# Interface mutations in a minibinder against a Chloroflexota ABM domain

The target is an ABM domain-containing protein from Chloroflexota, possibly one domain of a longer chain. Its site combines nonpolar strand residues, a helical flank bearing phenylalanines and lysines, and a loop rich in proline and glycine.

Target sequence: MYAVTNRIKVQSGHGHEMEEVFGKRGGVENEPGFKSFELWRLDAEEDHEEYLVVTRWESKEDFKNWTQSDSFKQAHAGPPPSYILGPGQLANFDVKLTTEKS

Starting binder, with 84 residues and three helices: SFYFFSFGFQIALFMALQELEEPISKEKLEQIYENYLYIRRQVRRLRRELREKGEMSENFEKFYDFLEERLELVKEKIEEKLNQ

This is the structural model for those sequences.
Amino acid sequence: MYAVTNRIKVQSGHGHEMEEVFGKRGGVENEPGFKSFELWRLDAEEDHEEYLVVTRWESKEDFKNWTQSDSFKQAHAGPPPSYILGPGQLANFDVKLTTEKS
Amino acid sequence: SFYFFSFGFQIALFMALQELEEPISKEKLEQIYENYLYIRRQVRRLRRELREKGEMSENFEKFYDFLEERLELVKEKIEEKLNQ
């Protein structure tokens, strides 16, 4: 399993708008190998709000194929909302262990 | 969707840079180059449109400056592969 995170800073007071935009279905959930999407808000006091966009994929190849597809490129052609405070910080992970409540 | 914006281009460029750090086939290199050209056209179009409408903000300028920097890095890596 492969995980990709994007850490995004948001102007203070605009977190609900971020949550609404990212809560809408966009079709990525139908892509081959897509596993899950989560939006985490940093539980801290800062001069901004901060989110982690967490996606999980069956494989790195599935994620890569999606990022290079025409559907991906067309879905991302618009500007970001004005309350986004810059580019995200990306990280990629091979998920080595998972433990779930039995 | 959570990728409804030009953020997706940031992700696509990040993946391209990772692939370019490893041995790569001619076919894959051509795919990366075509995607690079597409993203570059969209970034330049979006910047122009926002400026013409008077809707460009400091945050948008920083975001698109970052994307332009990543595009230049991808271009440089592609050129290195073509010269080897």
């Amino acid at each position: 399993m492969y995980a990709v995170t994007n850490r995004i800073k948001v102007q203070s007071g605009h977190g609900h708008e971020m949550e609404e935009v990212f809560g809408k279905r966009g079709g990525v959930e139908n892509e081959p190998g897509f596993k899950s999407f989560e939006l985490w808000r940093l539980d801290a006091e800062e001069d901004h709000e901060e989110y982690l966009v967490v996606t999980r994929w069956e494989s790195k190849e599935d994620f890569k194929n999606w990022t290079q597809s025409d559907s991906f490129k067309q879905a991302h052609a618009g500007p970001p909302p004005s309350y986004i405070l810059g580019p995200g910080q990306l990280a990629n992970f091979d998920v080595k262990l998972t433990t779930e409540k039995s | 969707s959570f990728y409804f914006f030009s953020f997706g281009f940031q992700i696509a460029l990040f993946m391209a840079l990772q692939e370019l750090e490893e041995p790569i086939s001619k076919e894959k290199l051509e795919q990366i180059y075509e995607n690079y050209l597409y993203i570059r056209r969209q970034v330049r179009r979006l910047r122009r449109e926002l400026r013409e409408k008077g809707e460009m903000s400091e945050n948008f300028e920083k975001f698109y400056d970052f994307l332009e920097e990543r595009l230049e890095l991808v271009k440089e890596k592609i050129e290195e592969k073509l010269n080897q």

All structures and outcomes here are predicted, and none is measured. Each variant is built on the current lead and compared with it, beginning with the starting binder. Residues belong to the binder unless marked as the target's.

## 1. Y3H, Q18L, L46T, F60V

The variant carrying Y3H, Q18L, L46T and F60V scores far below the start. Originally Y3 rests on target W66, L46 on target A77 and G78, and F60 on target P80 to S82. Smaller side chains may cover these surfaces poorly, but no reliable complex is predicted to show this.

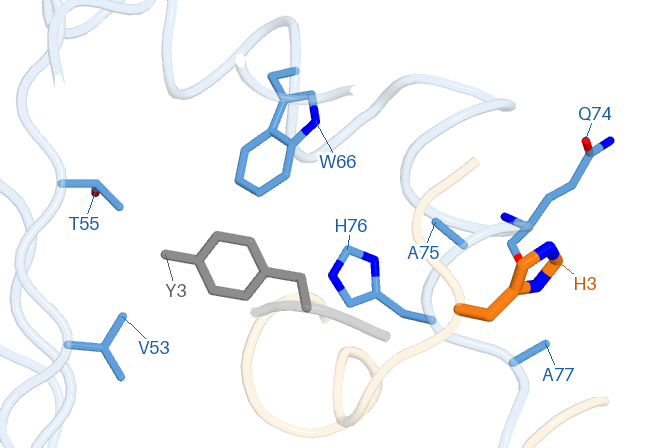
Y3H, overlaid on the earlier pose near target W66 and H76, with the old side chain gray, the new one orange and target residues blue. Here and below, any dashes link polar atoms that lie close in one sampled model; a bond that most other predictions lack is treated as absent in the text.

## 2. S1L, F4W, F5A, M15S

S1L, F4W, F5A and M15S leave the rank about unchanged and are not kept. Position 5 trades target V21 and P79 to P81 for target H76, while position 15 trades target F63 and K64 for T67. New packing of W4 against target F22 and F37 may compensate.

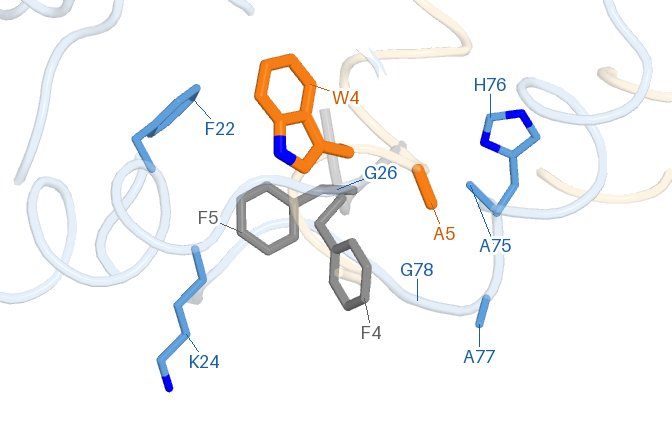
F5A and F4W near target F22 and H76.

## 3. S1Y, S6T, F9N, F63W

With S1Y, S6T, F9N and F63W, the design ranks lower. In the current lead, S6 hydrogen-bonds to target G78 and F63 lies against target P80 and P87. Bulkier replacements may crowd this loop, although the variant's placement is uncertain.

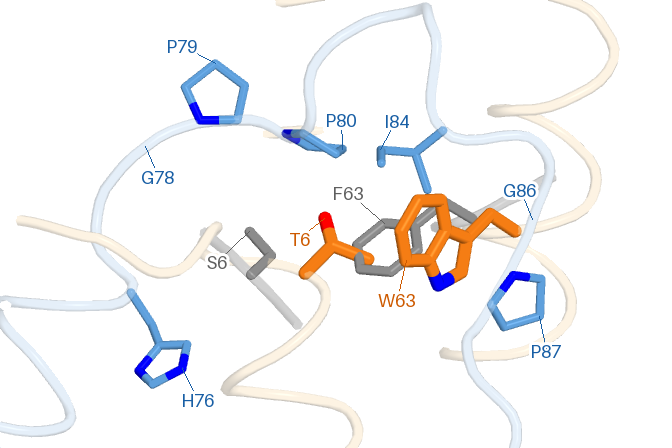
F63W and S6T beside target G78, P80 and P87.

## 4. F2N, F5S, F7L, F63Y

F2N, F5S, F7L and F63Y score about level with the current lead, which stays. L7 retains target I8 but loses I84, and Y63 keeps target P80 and P87. S5 leaves the target's prolines for A75, again suggesting that F5 is dispensable.

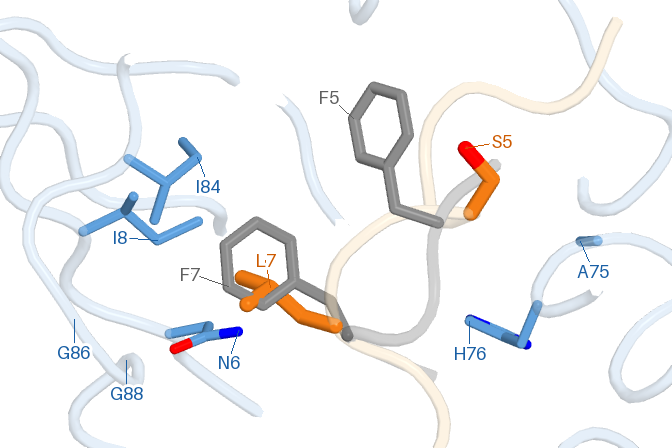
F5S and F7L with target I8, A75 and I84.

## 5. F5L, F9L, E19I, F66Q

The combination of F5L, F9L, E19I and F66Q is computed to be unfavorable. Isoleucine cannot reproduce the salt bridge from E19 to target K64, and glutamine removes the ring that covers target P87. Either loss could matter, but the new contacts cannot be modelled reliably.

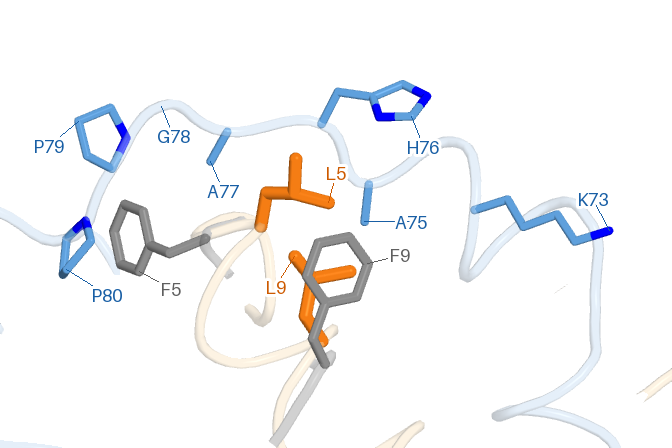
F5L and F9L near target H76, A77 and P79.

## 6. E19N, F63Y

E19N with F63Y ranks worse. N19 still hydrogen-bonds to target K64 but loses the salt bridge and the bond to target Q68. Y63 keeps target P80 and loses P87. Since variant 4 tolerates F63Y, the missing charge is the likelier cause.

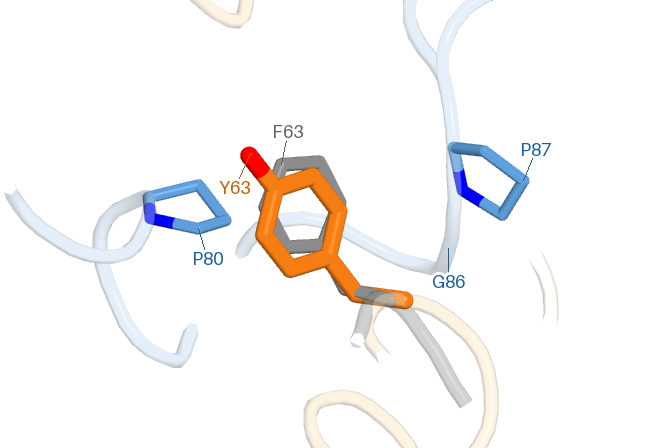
F63Y beside target P80, G86 and P87.

## 7. S1D, F5M, F9D, F63I

S1D, F5M, F9D and F63I are computed to be roughly neutral and are not carried forward. D9 gives up target H76 and A77, and M5 only grazes the target. I63 contacts target P80, I84, G86 and P87, so an aliphatic side chain also appears to suit that patch.

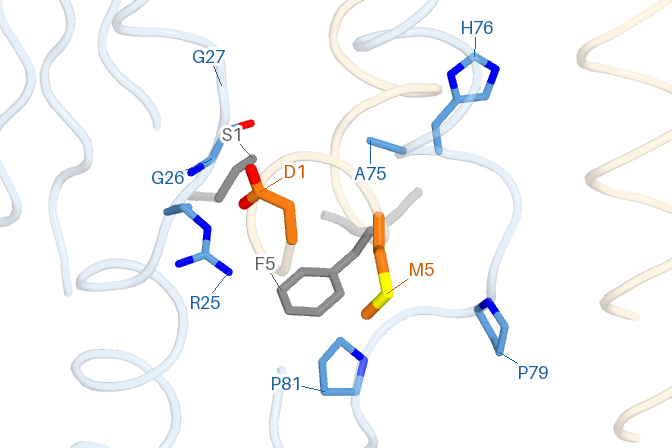
F5M and S1D near target R25, G26, H76 and P79.

## 8. F2N, E19D

The rank hardly moves with F2N and E19D, and the current lead stays. N2 makes no lasting contact, whereas D19 preserves the salt bridge to target K64 without bonding to target Q68. Read with variant 6, this suggests that charge matters more than length at position 19.

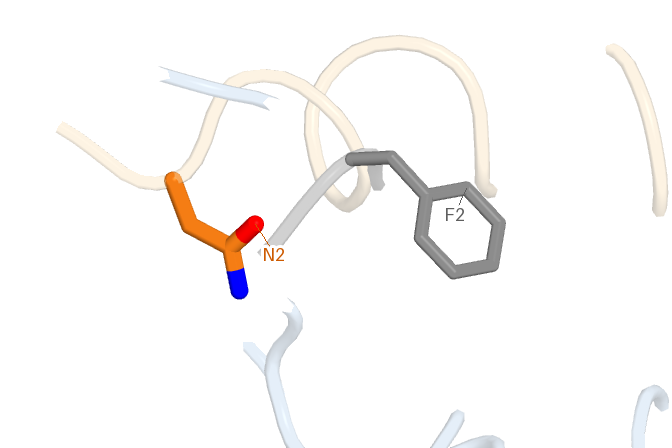
F2N, with the old binder overlaid on the new pose and no target residue close enough to draw.

## 9. Q10S, I11Y, F14Y, Y64I

Q10S, I11Y, F14Y and Y64I together rank far lower. In the current lead, Q10 hydrogen-bonds to the backbone of target G88, and I11 fits against target F63 and L90. Serine may be too short and tyrosine too large for these places, though no dependable pose supports either inference.

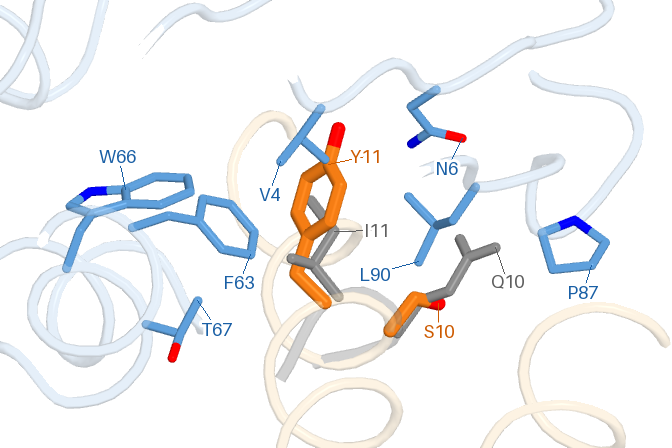
I11Y and Q10S among target F63, P87 and L90.

## 10. F4V, S6V, M15Y, Y64F

A variant with F4V, S6V, M15Y and Y64F scores below the current lead. Its binding geometry is unresolved. A rigid ring may fit target F63 and K64 less well than flexible M15 does, and valine, like threonine earlier, puts a branched side chain beside target G78.

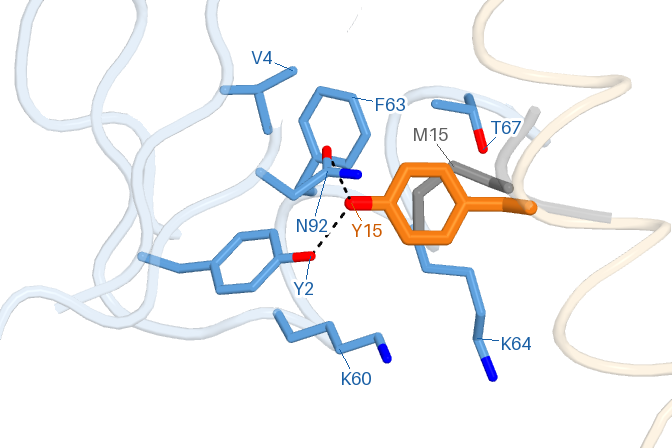
M15Y near target F63, K64 and T67.

## 11. R45E, N59F

R45E plus N59F is computed to be strongly unfavorable. Beforehand, R45 only brushes target A77, while N59 sits against target L85. A large ring there may obstruct helix 3, but the complex is too uncertain to exclude an effect of the charge reversal.

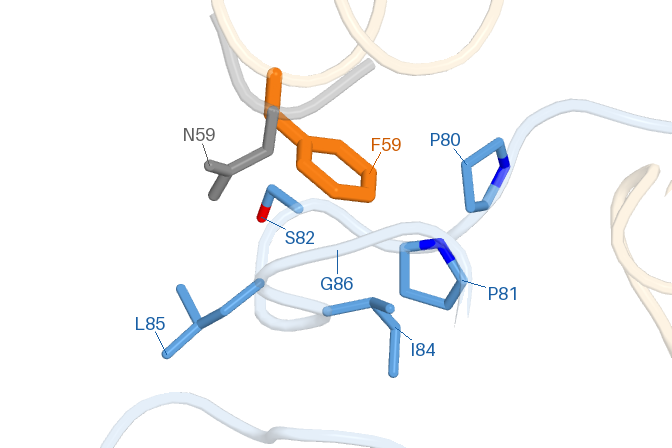
N59F beside target I84, L85 and G86.

## 12. S6G, N59G

S6G with N59G scores far above the start and becomes the current lead. G6 loses the hydrogen bonds to target G78, and G59 merely skims target L85. Elsewhere, F2, Y3 and F4 gain packing on target A75, V28 and T55, respectively. Removing side chains may let the binder settle around the target's proline-rich loop, although neither mutation can be credited alone.

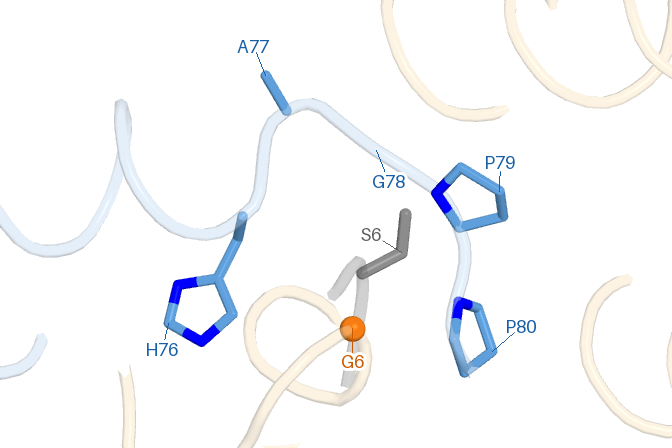
S6G alongside target H76 to P80.

## 13. F4Y, G8Y, Q18N, F66S

Adding F4Y, G8Y, Q18N and F66S makes the design rank far worse. Y8 packs among target N6, F63, W66, F72 and L90, Y4 moves to target F22, A75 and H76, and the binder shifts. N18 loses a hydrogen bond to target N92, and S66 releases target P87. The added bulk at position 8 may displace helix 1 despite making new contacts.

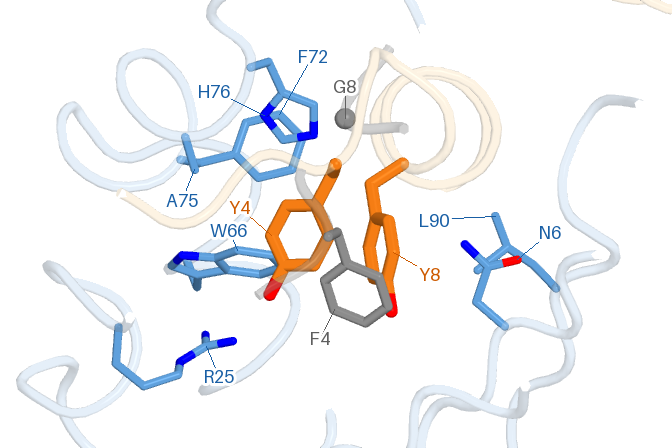
F4Y and G8Y with target W66, F72, A75 and H76.

## 14. F5T, F14H, F60R, F63Y

The variant with F5T, F14H, F60R and F63Y ranks higher and becomes the current lead, retaining both glycines. H14 keeps target L90 and hydrogen-bonds to target N92. R60 lies along target P79, P80 and S82 and bonds to the P80 backbone. Y63 still covers target P80, I84 and P87, while T5 makes little contact. Adding hydrogen bonds while preserving packing may explain the joint gain.

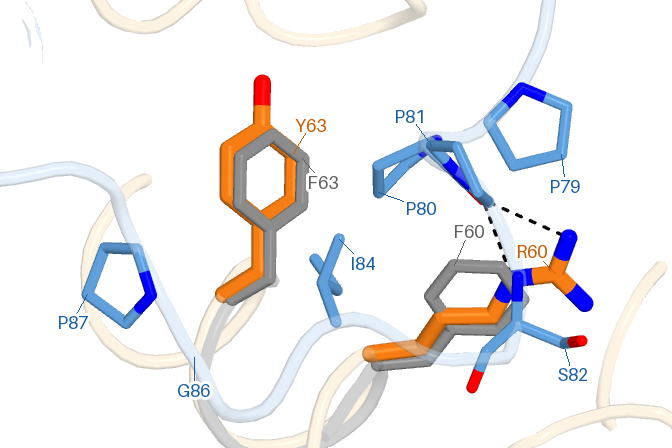
F60R and F63Y against target P79, P80, S82 and P87.

## 15. G6A, H14F, R45H, K62R

G6A, H14F, R45H and K62R rank about even with the current lead and are not kept. A6 touches the target loop as lightly as glycine does. F14 exchanges its hydrogen bond for packing on target L90 to N92, and R62 bonds to the backbone of target L85. These effects may be small or may cancel.

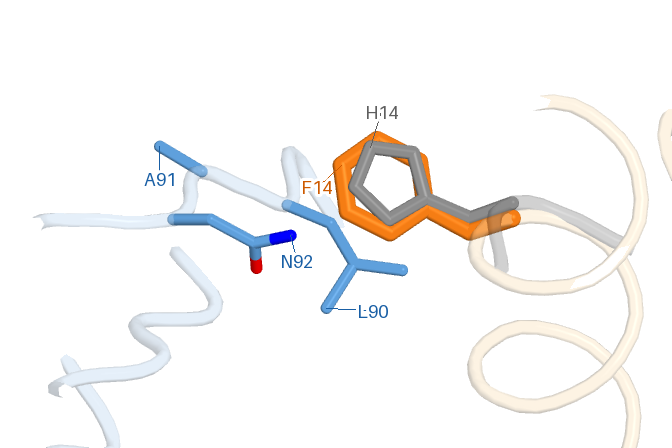
H14F beside target L90, A91 and N92.

## 16. F2N, Q31K, L46T, L73K

With F2N, Q31K, L46T and L73K, the design scores much the same, so the current lead stands. N2 gains hydrogen bonds to target A75 and H76, and T46 contacts target P79 instead of G78. Neither new lysine engages the target. K28 approaches target K64, where repulsion could offset the added bonds.

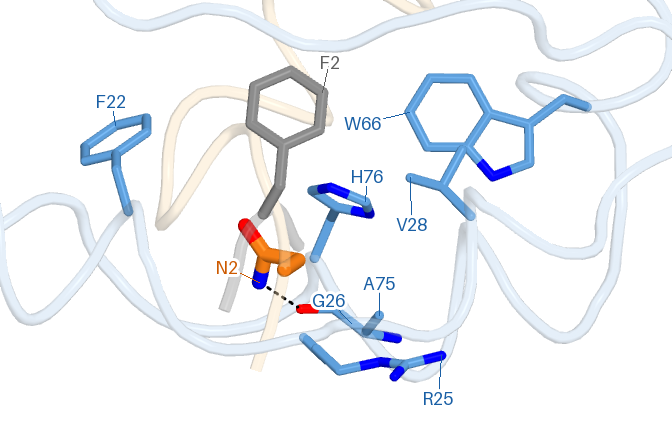
F2N near target R25, A75 and H76.

## The final design and what the target favors

Variant 14 is the best design overall. It carries F5T, S6G, F14H, N59G, F60R and F63Y, ranks far above the start and has a confidently predicted interface.

Final sequence: SFYFTGFGFQIALHMALQELEEPISKEKLEQIYENYLYIRRQVRRLRRELREKGEMSEGREKYYDFLEERLELVKEKIEEKLNQ

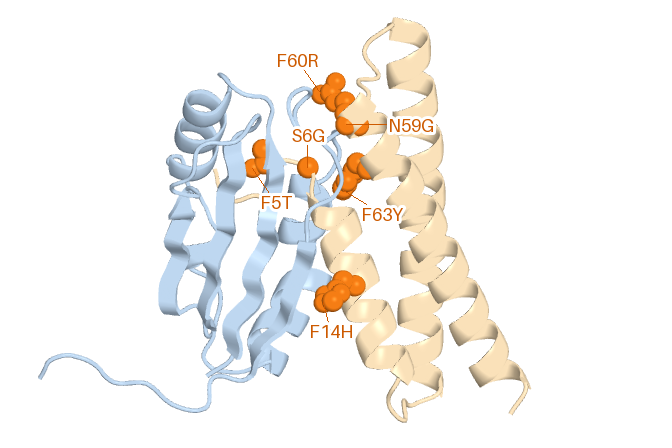
The final complex, with the target pale blue, the binder pale orange and side chains that differ from the start as orange spheres.

On helix 1, the predictions favor nonpolar side chains at 7, 11 and 15 against target I8, F63 and L90, although serine at 15 is tolerated in one combination. Q10 reaches the backbone of target G88, and histidine or phenylalanine at 14 meets target L90 and N92. Position 19 appears to need an acidic residue facing target K64.

Around the target's proline-rich loop, they favor glycine or alanine at 6 and glycine at 59. Arginine at 60 both packs and hydrogen-bonds, tyrosine, phenylalanine or isoleucine at 63 covers target P80 and P87, and F66 also rests on target P87. Positions 2 and 5 accept varied residues.

Lower-ranking variants suggest avoiding branching at 6, large rings at 8, 11 or 59, a neutral residue at 19, shortening at 10 or 60, and polar replacements at 66. Each of these remains an inference, because every mutation is tested alongside others.